Engineer: A tyrosine, with a second one beside it on the same strand, sits among the acidic loops of the site on our target, a CENP-V/GFA domain-containing protein from Dikarya.

The target sequence is: MAAPTSSSSTATCHCKAIKLTFPTPTEKLNECHCNICRRYGALWAYYNPKDVQIEGPKTDTYQYGEKNNDFHRCPKCGCMTHWTDAKDENPTEMGVNCNMLEKEELRRLERTVDENGDAPQFKVNNVPDEHGP

The starting antibody Fv is: VH: EVQLLESGGGLVQPGGSLRLSCAASGFTFSVYVQMWVRQAPGKGLEWVSGIINSDGRAVYADSVKGRFTISRDNSKNTLYLQMNSLRAEDTAVYYCAYMVYPRETGREDTIWGQGTMVTVSS VL: DIQMTQSPSTLSASVGDRVTITCRASQSVFFKLAWYQQKPGKAPKLLIYKAVKLQSGVPSRFSGSGSGTEFTLTISSLQPDDFATYYCQQQFNKYTFGQGTKVEIK

In silico complex, binder last:
């Protein structure tokens, strides 16, 4: 194998029906605090979909707003495991919810908080809740 | 077709104030960041300020924080930049720019105005 | 704040050359990076978004690669229309630009 620095990690939903295999995160994880991600408790690592293997039954998905993303959850236990682009026929990015990693591996990883800046300086009229993980 | 048109630039003395406007027309997509970007003569692009539309937060470059205020009036489709306590180093062309995506494709775009010149000089 | 460093600052190349411009972030910006082209007296034009996605109407000789802290804009076969200054912009926090790379045609 000609990839001496790469390693892979495995994450699962609680019931282990869904399994994701992906390159071990080398960057800080993104703790996104947008309205949908904070409710899921999401902690993202981002990859090209070609680098993430997903095994298990077909997930249930949730879309909202402009329906740009599919948020996938295990149909058995309900864990939200990943997001994918709902509209792009040739997607180049997806998110893996790294809270699905084993506890010891997760504890080794640093995170950065994504608040999209500071608290609001003024109210924005008539703007839908638009976000991306 | 979306178009952005800046106005309000001009010559001002150090310590003075100006208010820039950016009128938007032809909205057919979601706008998720509205921003001001400046470019001093012969220099590169410098991000100045932005509004993050998901929650309406205003964010500023450290070089302008406390002196500049970004705002907008959605009923007029206009973005503003209030510039106070102007300094010679604020001399630049000021562009407004909107980060958007067409609702049907999810493809991002950045739409730019043509810029308005601000000169701060004695 | 996230600092973006481009290299080289200036390059000269001939029509037909493969041109590579790099952009390094002081911390991970994930895939949240855009590349712009700017010609003298004009507003910037978006070329690449999400680090790797080609904007509609941009010639296929342009491509982007990278994620995290290192990014590359490539022009596979330089054309006379590609004489311009190129900027990267991180879009993770505060939307800062690299200092620019001027591409001059020999």
């Amino acid at each position: 194998m000609a990839a001496p620095t790469s390693s892979s990690s495995t994450a699962t939903c609680h019931c282990k029906a869904i399994k994701l295999t992906f390159p071990t995160p080398t960057e800080k994880l993104n703790e996104c605090h947008c309205n949908i991600c904070r409710r899921y408790g999401a902690l993202w690592a981002y990859y090209n979909p070609k680098d993430v293997q997903i095994e298990g039954p077909k997930t249930d998905t949730y879309q909202y707003g402009e329906k740009n993303n599919d948020f996938h959850r295990c149909p058995k236990c309900g864990c939200m495991t990943h997001w994918t682009d709902a509209k792009d026929e040739n997607p180049t990015e997806m998110g893996v919810n790294c809270n699905m990693l084993e506890k010891e591996e997760l504890r080794r990883l640093e995170r950065t908080v994504d608040e999209n800046g500071d608290a609001p300086q003024f109210k924005v009229n008539n703007v839908p809740d638009e976000h991306g993980p | 077709e979306v178009q952005l048109l800046e106005s309000g630039g001009g010559l001002v003395q150090p310590g003075g104030s100006l208010r820039l406007s950016c009128a938007a027309s032809g909205f057919t997509f979601s706008v998720y960041v509205q921003m001001w970007v400046r470019q001093a003569p012969g220099k590169g692009l410098e991000w100045v300020s932005g509004i993050i539309n998901s929650d309406g937060r205003a964010v500023y470059a450290d070089s302008v924080k406390g002196r500049f205020t970004i705002s907008r009036d959605n009923s007029k489709n206009t973005l503003y930049l209030q510039m106070n306590s102007l300094r010679a180093e604020d001399t630049a062309v000021y562009y407004c720019a909107y980060m958007v995506y067409p609702r049907e494709t999810g493809r991002e775009d950045t739409i730019w105005g043509q810029g308005t010149m601000v000169t701060v000089s004695s | 704040d996230i600092q973006m460093t481009q290299s080289p600052s200036t390059l000269s190349a001939s029509v037909g050359d493969r041109v590579t411009i790099t952009c390094r972030a002081s911390q991970s910006v994930f895939f949240k990076l855009a590349w712009y082209q700017q010609k003298p007296g004009k507003a910037p034009k978006l070329l690449i978004y999400k680090a790797v996605k080609l904007q509609s109407g941009v010639p296929s000789r342009f491509s982007g690669s990278g994620s995290g802290t290192e990014f590359t804009l490539t022009i596979s076969s330089l054309q006379p229309d590609d004489f311009a200054t190129y900027y990267c912009q991180q879009q993770f926090n505060k939307y800062t630009f690299g200092q620019g790379t001027k591409v001059e045609i020999k």

Analyst: The structures and outcomes here are all computed, so read every effect on binding as a prediction and not a measurement. Numbering runs sequentially along each chain, with binder residues marked VH or VL. Each step is compared with the baseline, the best design so far.

Engineer: What does VL Gln55His do in CDR-L2?

Analyst: It leaves predicted binding about level. Neither glutamine nor histidine keeps a steady contact with the target, and the starting design remains the baseline.

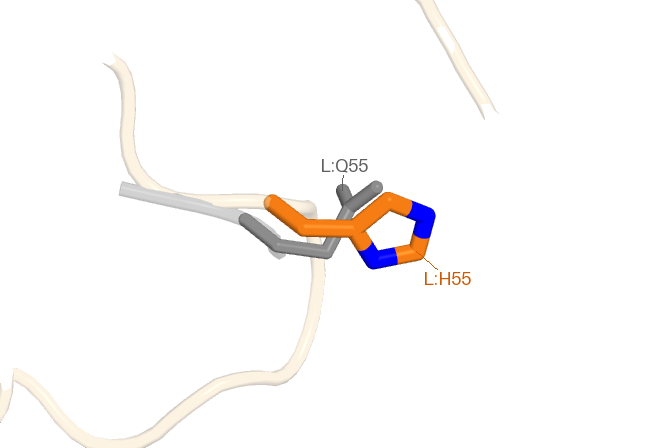
VL Gln55His is shown with the old side chain gray and the new one orange, and no target residue, otherwise blue, is near enough to draw. Dashes in these pictures mark polar contacts in a single prediction; the text goes by what most predictions agree on, which may be fewer bonds.

Engineer: And VL Lys53Asn, in the same loop?

Analyst: That comes out behind in the prediction. Lysine forms a salt bridge with target Asp88, hydrogen-bonds to the Asn90 backbone and rests against Thr92. Asparagine holds only Thr92, adding a hydrogen bond there. The pose shifts and VL Tyr95 gains a hydrogen bond to target Asn116, but this acidic loop seems to favor lysine's reach and charge. Lysine stays.

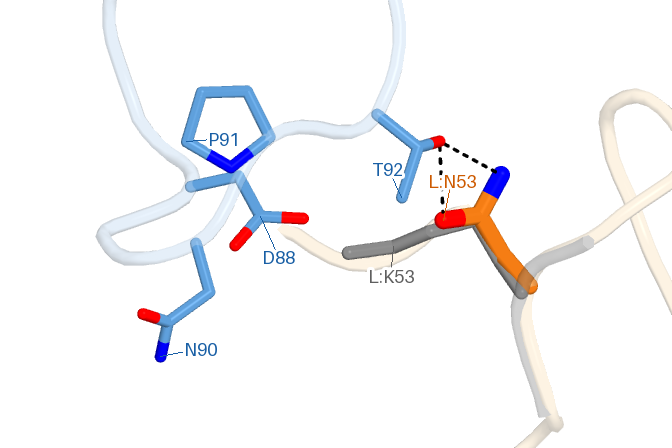
VL Lys53Asn is shown with target Asp88, Asn90, Pro91 and Thr92.

Engineer: How about VH Tyr101Val + VL Phe92Trp, in CDR-H3 and CDR-L3?

Analyst: The pair makes a far poorer predicted binder and is dropped. In the baseline, the tyrosine lies against target Asn68, and the phenylalanine against target Asn30 and Asp114. The variant cannot be placed reliably on the target. Tryptophan may be too bulky or valine may disturb its loop, but this step cannot separate them.

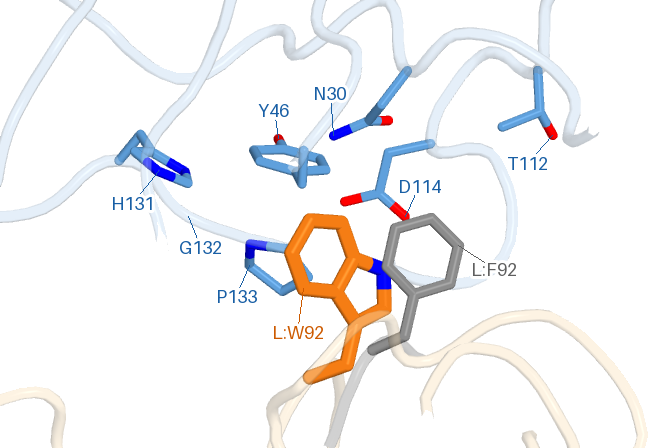
VL Phe92Trp is shown with target residues including Asn30, Tyr46, Thr112 and Asp114.

Engineer: What happens with VH Asp55His in CDR-H2?

Analyst: The prediction is about even, so the baseline stands. Aspartate only grazes target Pro120, and histidine only grazes target Asn116 and Asp118. The pose moves and VH Arg57 stops packing against target Asn116, at no evident net cost.

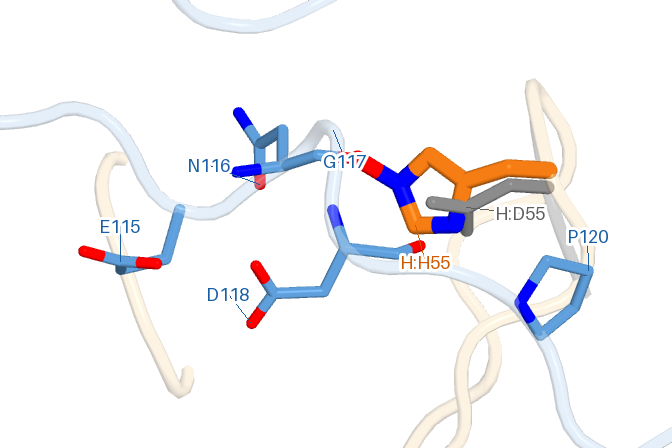
VH Asp55His is shown with target Glu115 through Asp118 and Pro120.

Engineer: Take VH Ser30Lys, in CDR-H1.

Analyst: It is a poorer predicted binder, so serine stays. Serine hydrogen-bonds to target Glu66. Lysine makes a salt bridge there and lies along target Glu66, Val127 and Asp129, while VH Arg57 loses its packing against target Asn116. That loss also occurs in the previous step without a penalty, so the contacts don't clearly explain this result. An added salt bridge guarantees nothing.

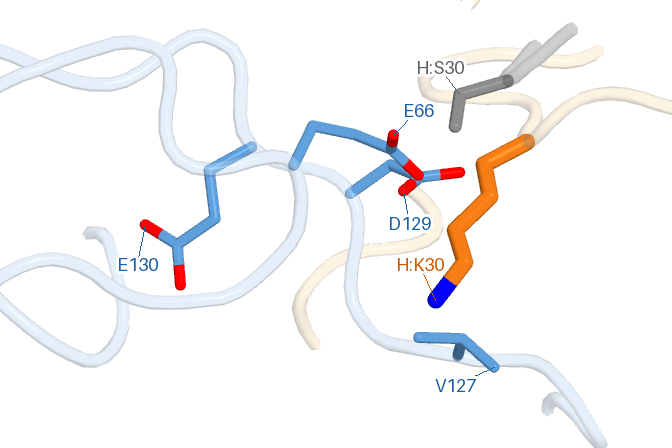
VH Ser30Lys is shown with target Glu66, Val127, Asp129 and Glu130.

Engineer: What about VH Asp55Glu?

Analyst: It comes out ahead in the prediction and becomes the baseline. Aspartate's faint touch on target Pro120 goes, and glutamate finds no lasting contact, so direct interactions don't account for the gain. The charge is the same and the side chain one carbon longer. The pose shifts, which suggests an indirect effect on how the Fv sits.

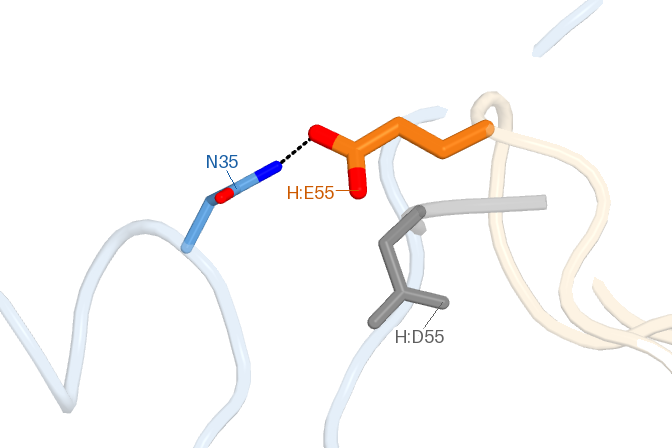
VH Asp55Glu is shown with target Asn35, the old binder overlaid on the new pose.

Engineer: And VL Asn93Asp in CDR-L3?

Analyst: This is a better predicted binder, and the swap carries forward. Asparagine brushes target Glu115 and Asn116, and aspartate only Asn116. As the pose shifts, the VH Gly26 backbone hydrogen-bonds to target Asn125, VH Phe29 pairs backbones with target Val124, and VH Ser30 settles against target Pro120. VL Lys50 loses its salt bridge to target Asp85, and VL Phe92 leaves target Asn30. The benefit plausibly comes from this wider rearrangement.

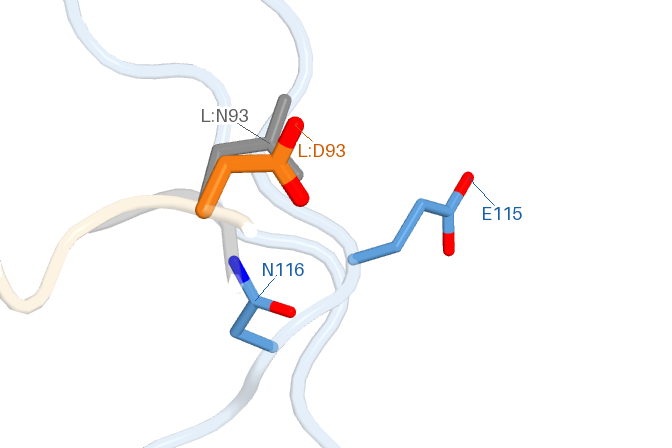
VL Asn93Asp is shown with target Glu115 and Asn116.

Engineer: How does VL Phe30Ser fare in CDR-L1?

Analyst: It falls far behind in the prediction and is discarded. The phenyl ring lies across target Asn30, Tyr46 and Thr112, all on strands. With serine, no dependable pose emerges. A small polar side chain probably cannot cover that surface, which suggests the ring is an anchor.

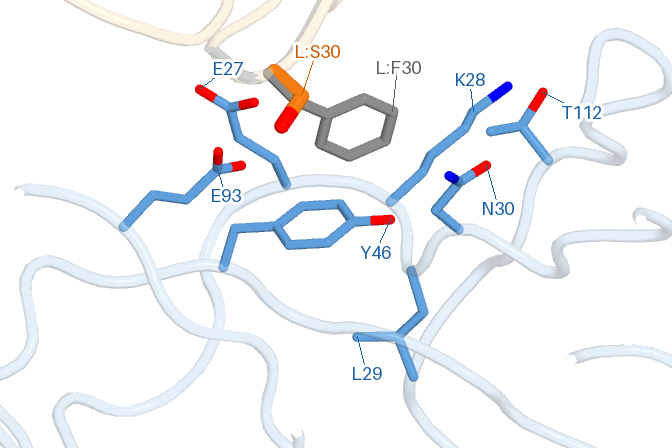
VL Phe30Ser is overlaid on the earlier pose, with target residues including Asn30, Tyr46 and Thr112.

Engineer: What does reversing a charge in CDR-H3 do, with VH Arg103Glu?

Analyst: Predicted binding holds about steady, and arginine stays. In this baseline it forms a salt bridge with target Glu130 but sits near the like charge of Lys123, so attraction and repulsion may offset each other. Glutamate just skims Lys123. VH Tyr32, Ile52 and Asn77 gain packing against target Glu66, Glu115 and Val124 respectively, while VH Gly26 and Arg57 lose hydrogen bonds to target Asn125 and Asn116.

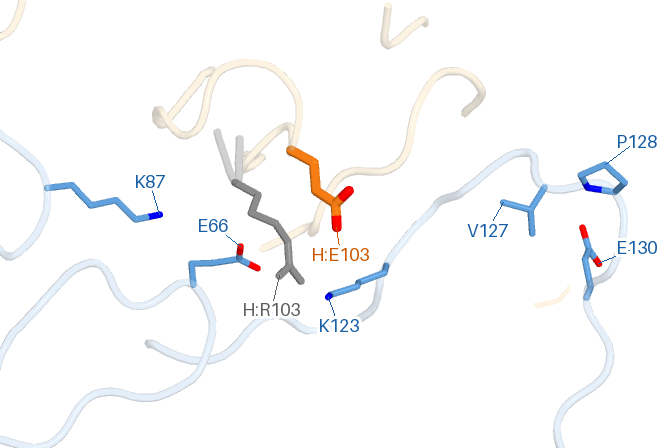
VH Arg103Glu is shown with target residues including Glu66, Lys87, Lys123 and Glu130.

Engineer: And VH Asn53Lys in CDR-H2?

Analyst: The prediction puts it behind, so it is not kept. Asparagine's backbone hydrogen-bonds to target Gln121. Lysine instead packs against target Glu115 and forms a salt bridge with it, while VH Gly26 loses its bond to target Asn125. The new ion pair may not repay the cost of desolvating and ordering a long side chain.

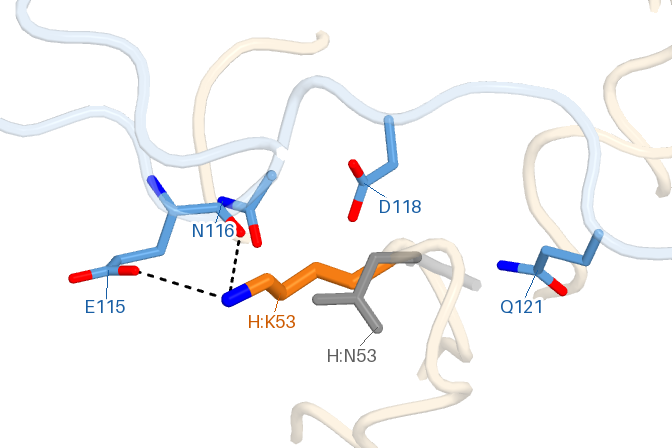
VH Asn53Lys is shown with target Glu115, Asn116, Asp118 and Gln121.

Engineer: What about VL Phe30Gln?

Analyst: It is a far poorer predicted binder, and phenylalanine stays. The ring's seat on target Asn30, Tyr46 and Thr112 again gives way to an uncertain pose. Glutamine is longer than serine yet also falls short, so the patch seems to need a broad hydrophobic face.

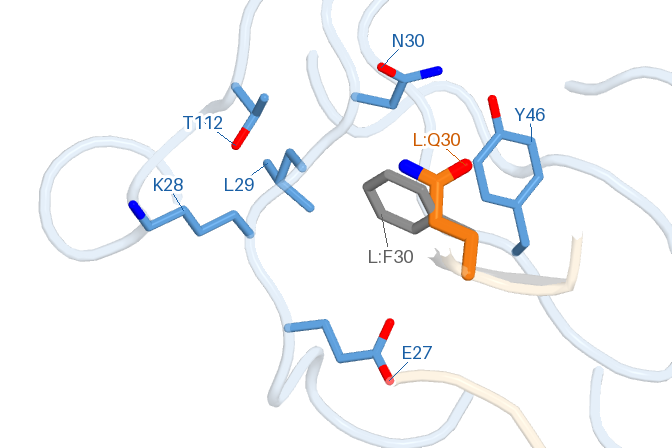
VL Phe30Gln is shown with target Glu27 through Asn30, Tyr46 and Thr112.

Engineer: Nearby in CDR-L1, how does VL Ser28Tyr do?

Analyst: It comes out behind in the prediction and is set aside. Serine touches target Glu27 and hydrogen-bonds to it. Tyrosine leans on Glu27 and Lys28 without that bond. VH Tyr32 gains a hydrogen bond to target Asn68, but VL Phe31 and Val52 lose their packing against target Glu93 and Thr92. The added bulk may unseat that part of VL.

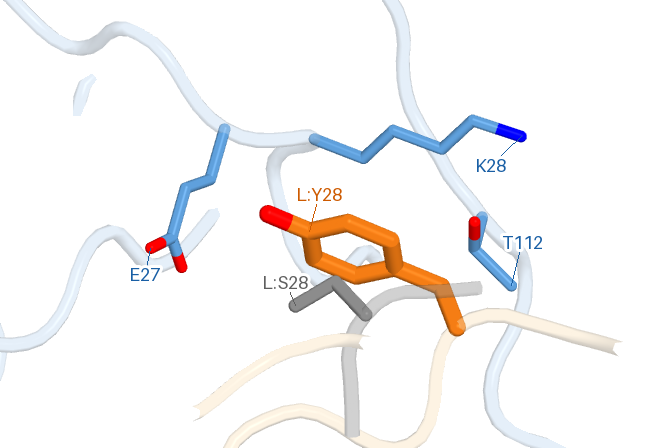
VL Ser28Tyr is shown with target Glu27, Lys28 and Thr112.

Engineer: What does VH Tyr101Arg give?

Analyst: A better predicted binder, which becomes the baseline. Tyrosine packs against target Asn68, whereas arginine hardly reaches it. Elsewhere, VL Lys50 regains its salt bridge to target Asp85, VL Phe31 packs against target Tyr47, and VL Asp93 hydrogen-bonds to target Asn116. The VH Gly26 bond to target Asn125 goes, as does a salt bridge from VL Lys32 to target Asp114. Positive charge may suit these acidic surroundings. Tyrosine is evidently replaceable, though that doesn't tell us how valine alone would fare.

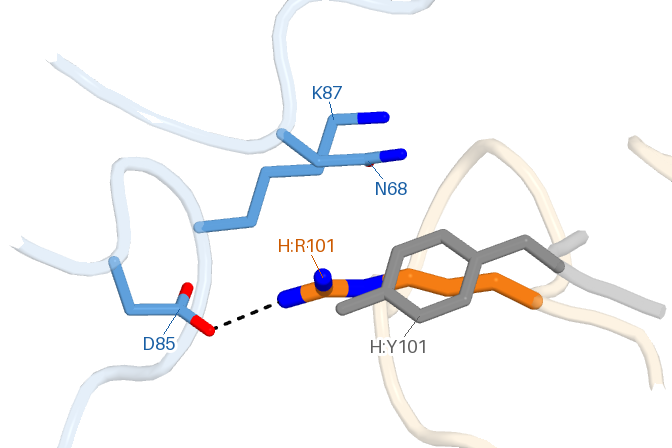
VH Tyr101Arg is shown with target Asn68, Asp85 and Lys87.

Engineer: And VH Val33Ala in CDR-H1?

Analyst: It roughly ties in the prediction, so valine remains. Valine has no persistent target contact and alanine only brushes target Gln121, so little seems to depend on this swap.

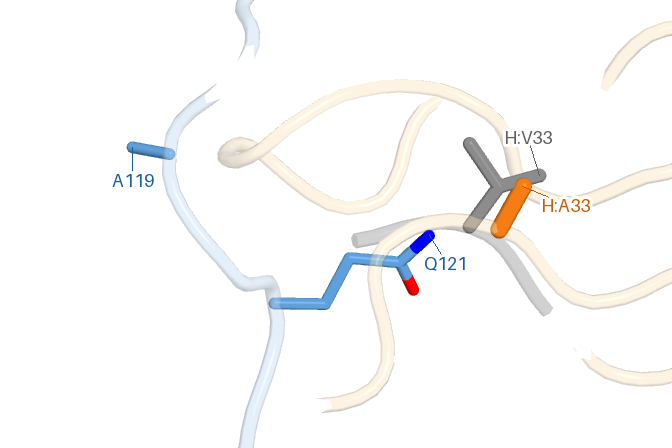
VH Val33Ala is shown with target Ala119 and Gln121.

Engineer: How about VH Arg103Pro?

Analyst: Predicted binding is essentially unchanged, and the baseline stays. Arginine now hydrogen-bonds to target Lys87 through its backbone, and proline keeps that bond. With glutamate also tolerated, the side chain appears to matter little here.

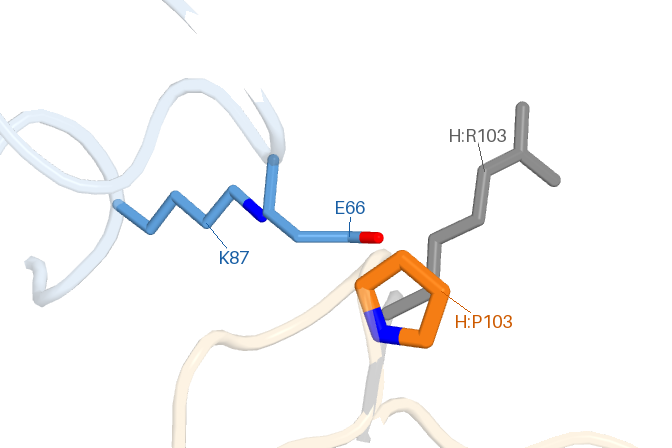
VH Arg103Pro is shown with target Glu66 and Lys87.

Engineer: What about VH Arg57Leu + VH Glu108Pro, in CDR-H2 and CDR-H3?

Analyst: Together they come out ahead in the prediction, and both are kept. Arginine's hydrogen bond to target Asn116 gives way to leucine packing against target Glu115, perhaps along its nonpolar stem. VH Ile52 also moves from Asn116 to Glu115, and VL Tyr95 replaces VL Asp93 as a hydrogen-bond partner of Asn116. Neither residue at VH 108 makes steady target contact, but proline could stiffen the loop, so neither swap alone can take the credit.

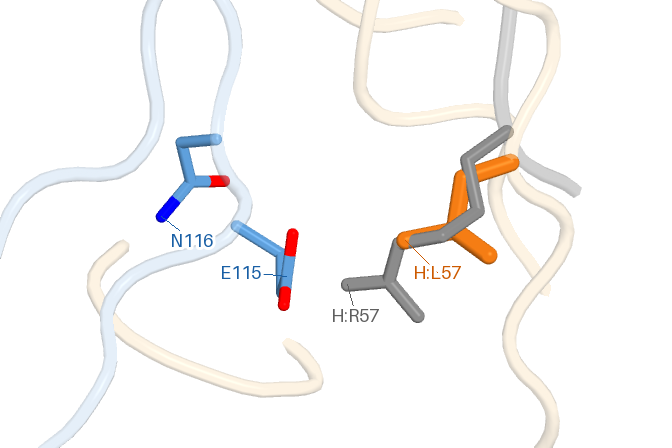
VH Arg57Leu is shown with target Glu115 and Asn116.

Engineer: Which design is best overall?

Analyst: The one carrying VH Asp55Glu + VH Arg57Leu + VH Tyr101Arg + VH Glu108Pro + VL Asn93Asp. It is a far better predicted binder than the start, with a confidently modelled interface.

Its sequence is: VH: EVQLLESGGGLVQPGGSLRLSCAASGFTFSVYVQMWVRQAPGKGLEWVSGIINSEGLAVYADSVKGRFTISRDNSKNTLYLQMNSLRAEDTAVYYCAYMVRPRETGRPDTIWGQGTMVTVSS VL: DIQMTQSPSTLSASVGDRVTITCRASQSVFFKLAWYQQKPGKAPKLLIYKAVKLQSGVPSRFSGSGSGTEFTLTISSLQPDDFATYYCQQQFDKYTFGQGTKVEIK

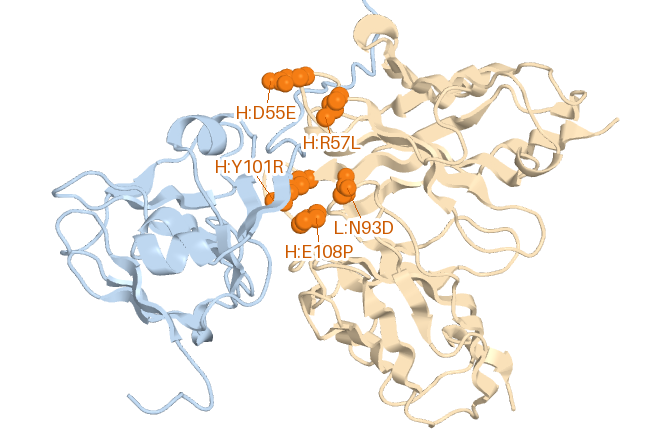
The final complex is shown with the target pale blue, the binder pale orange and side chains that differ from the start as orange spheres.

Engineer: So what does this target want from a binder?

Analyst: The predictions favor an aromatic ring at VL 30 over target Asn30, Tyr46 and Thr112, a long positive side chain at VL 53 reaching target Asp88, and small hydrogen-bonding residues at VL 28 and VH 30 for target Glu27 and Glu66. In the final model, VL Phe31 also covers target Tyr46 and Tyr47, VL Phe92 covers target Thr112 and Asp114, and VL Lys50 pairs with target Asp85, though no step isolates their contributions.

Along the target loop from Glu115 to Phe122, VH Val31, Tyr32, Ile52 and Leu57 supply packing and VH Asn53 a hydrogen bond. Leucine at VH 57 is supported only together with proline at VH 108. At the margins, the predictions favor glutamate at VH 55, arginine at VH 101 and aspartate at VL 93, apparently through indirect effects.

They disfavor serine or glutamine at VL 30, asparagine at VL 53, a bulky ring at VL 28, and VH Tyr101Val + VL Phe92Trp. They also disfavor lysine at VH 30 or VH 53, even though each finds a salt bridge on this acidic surface.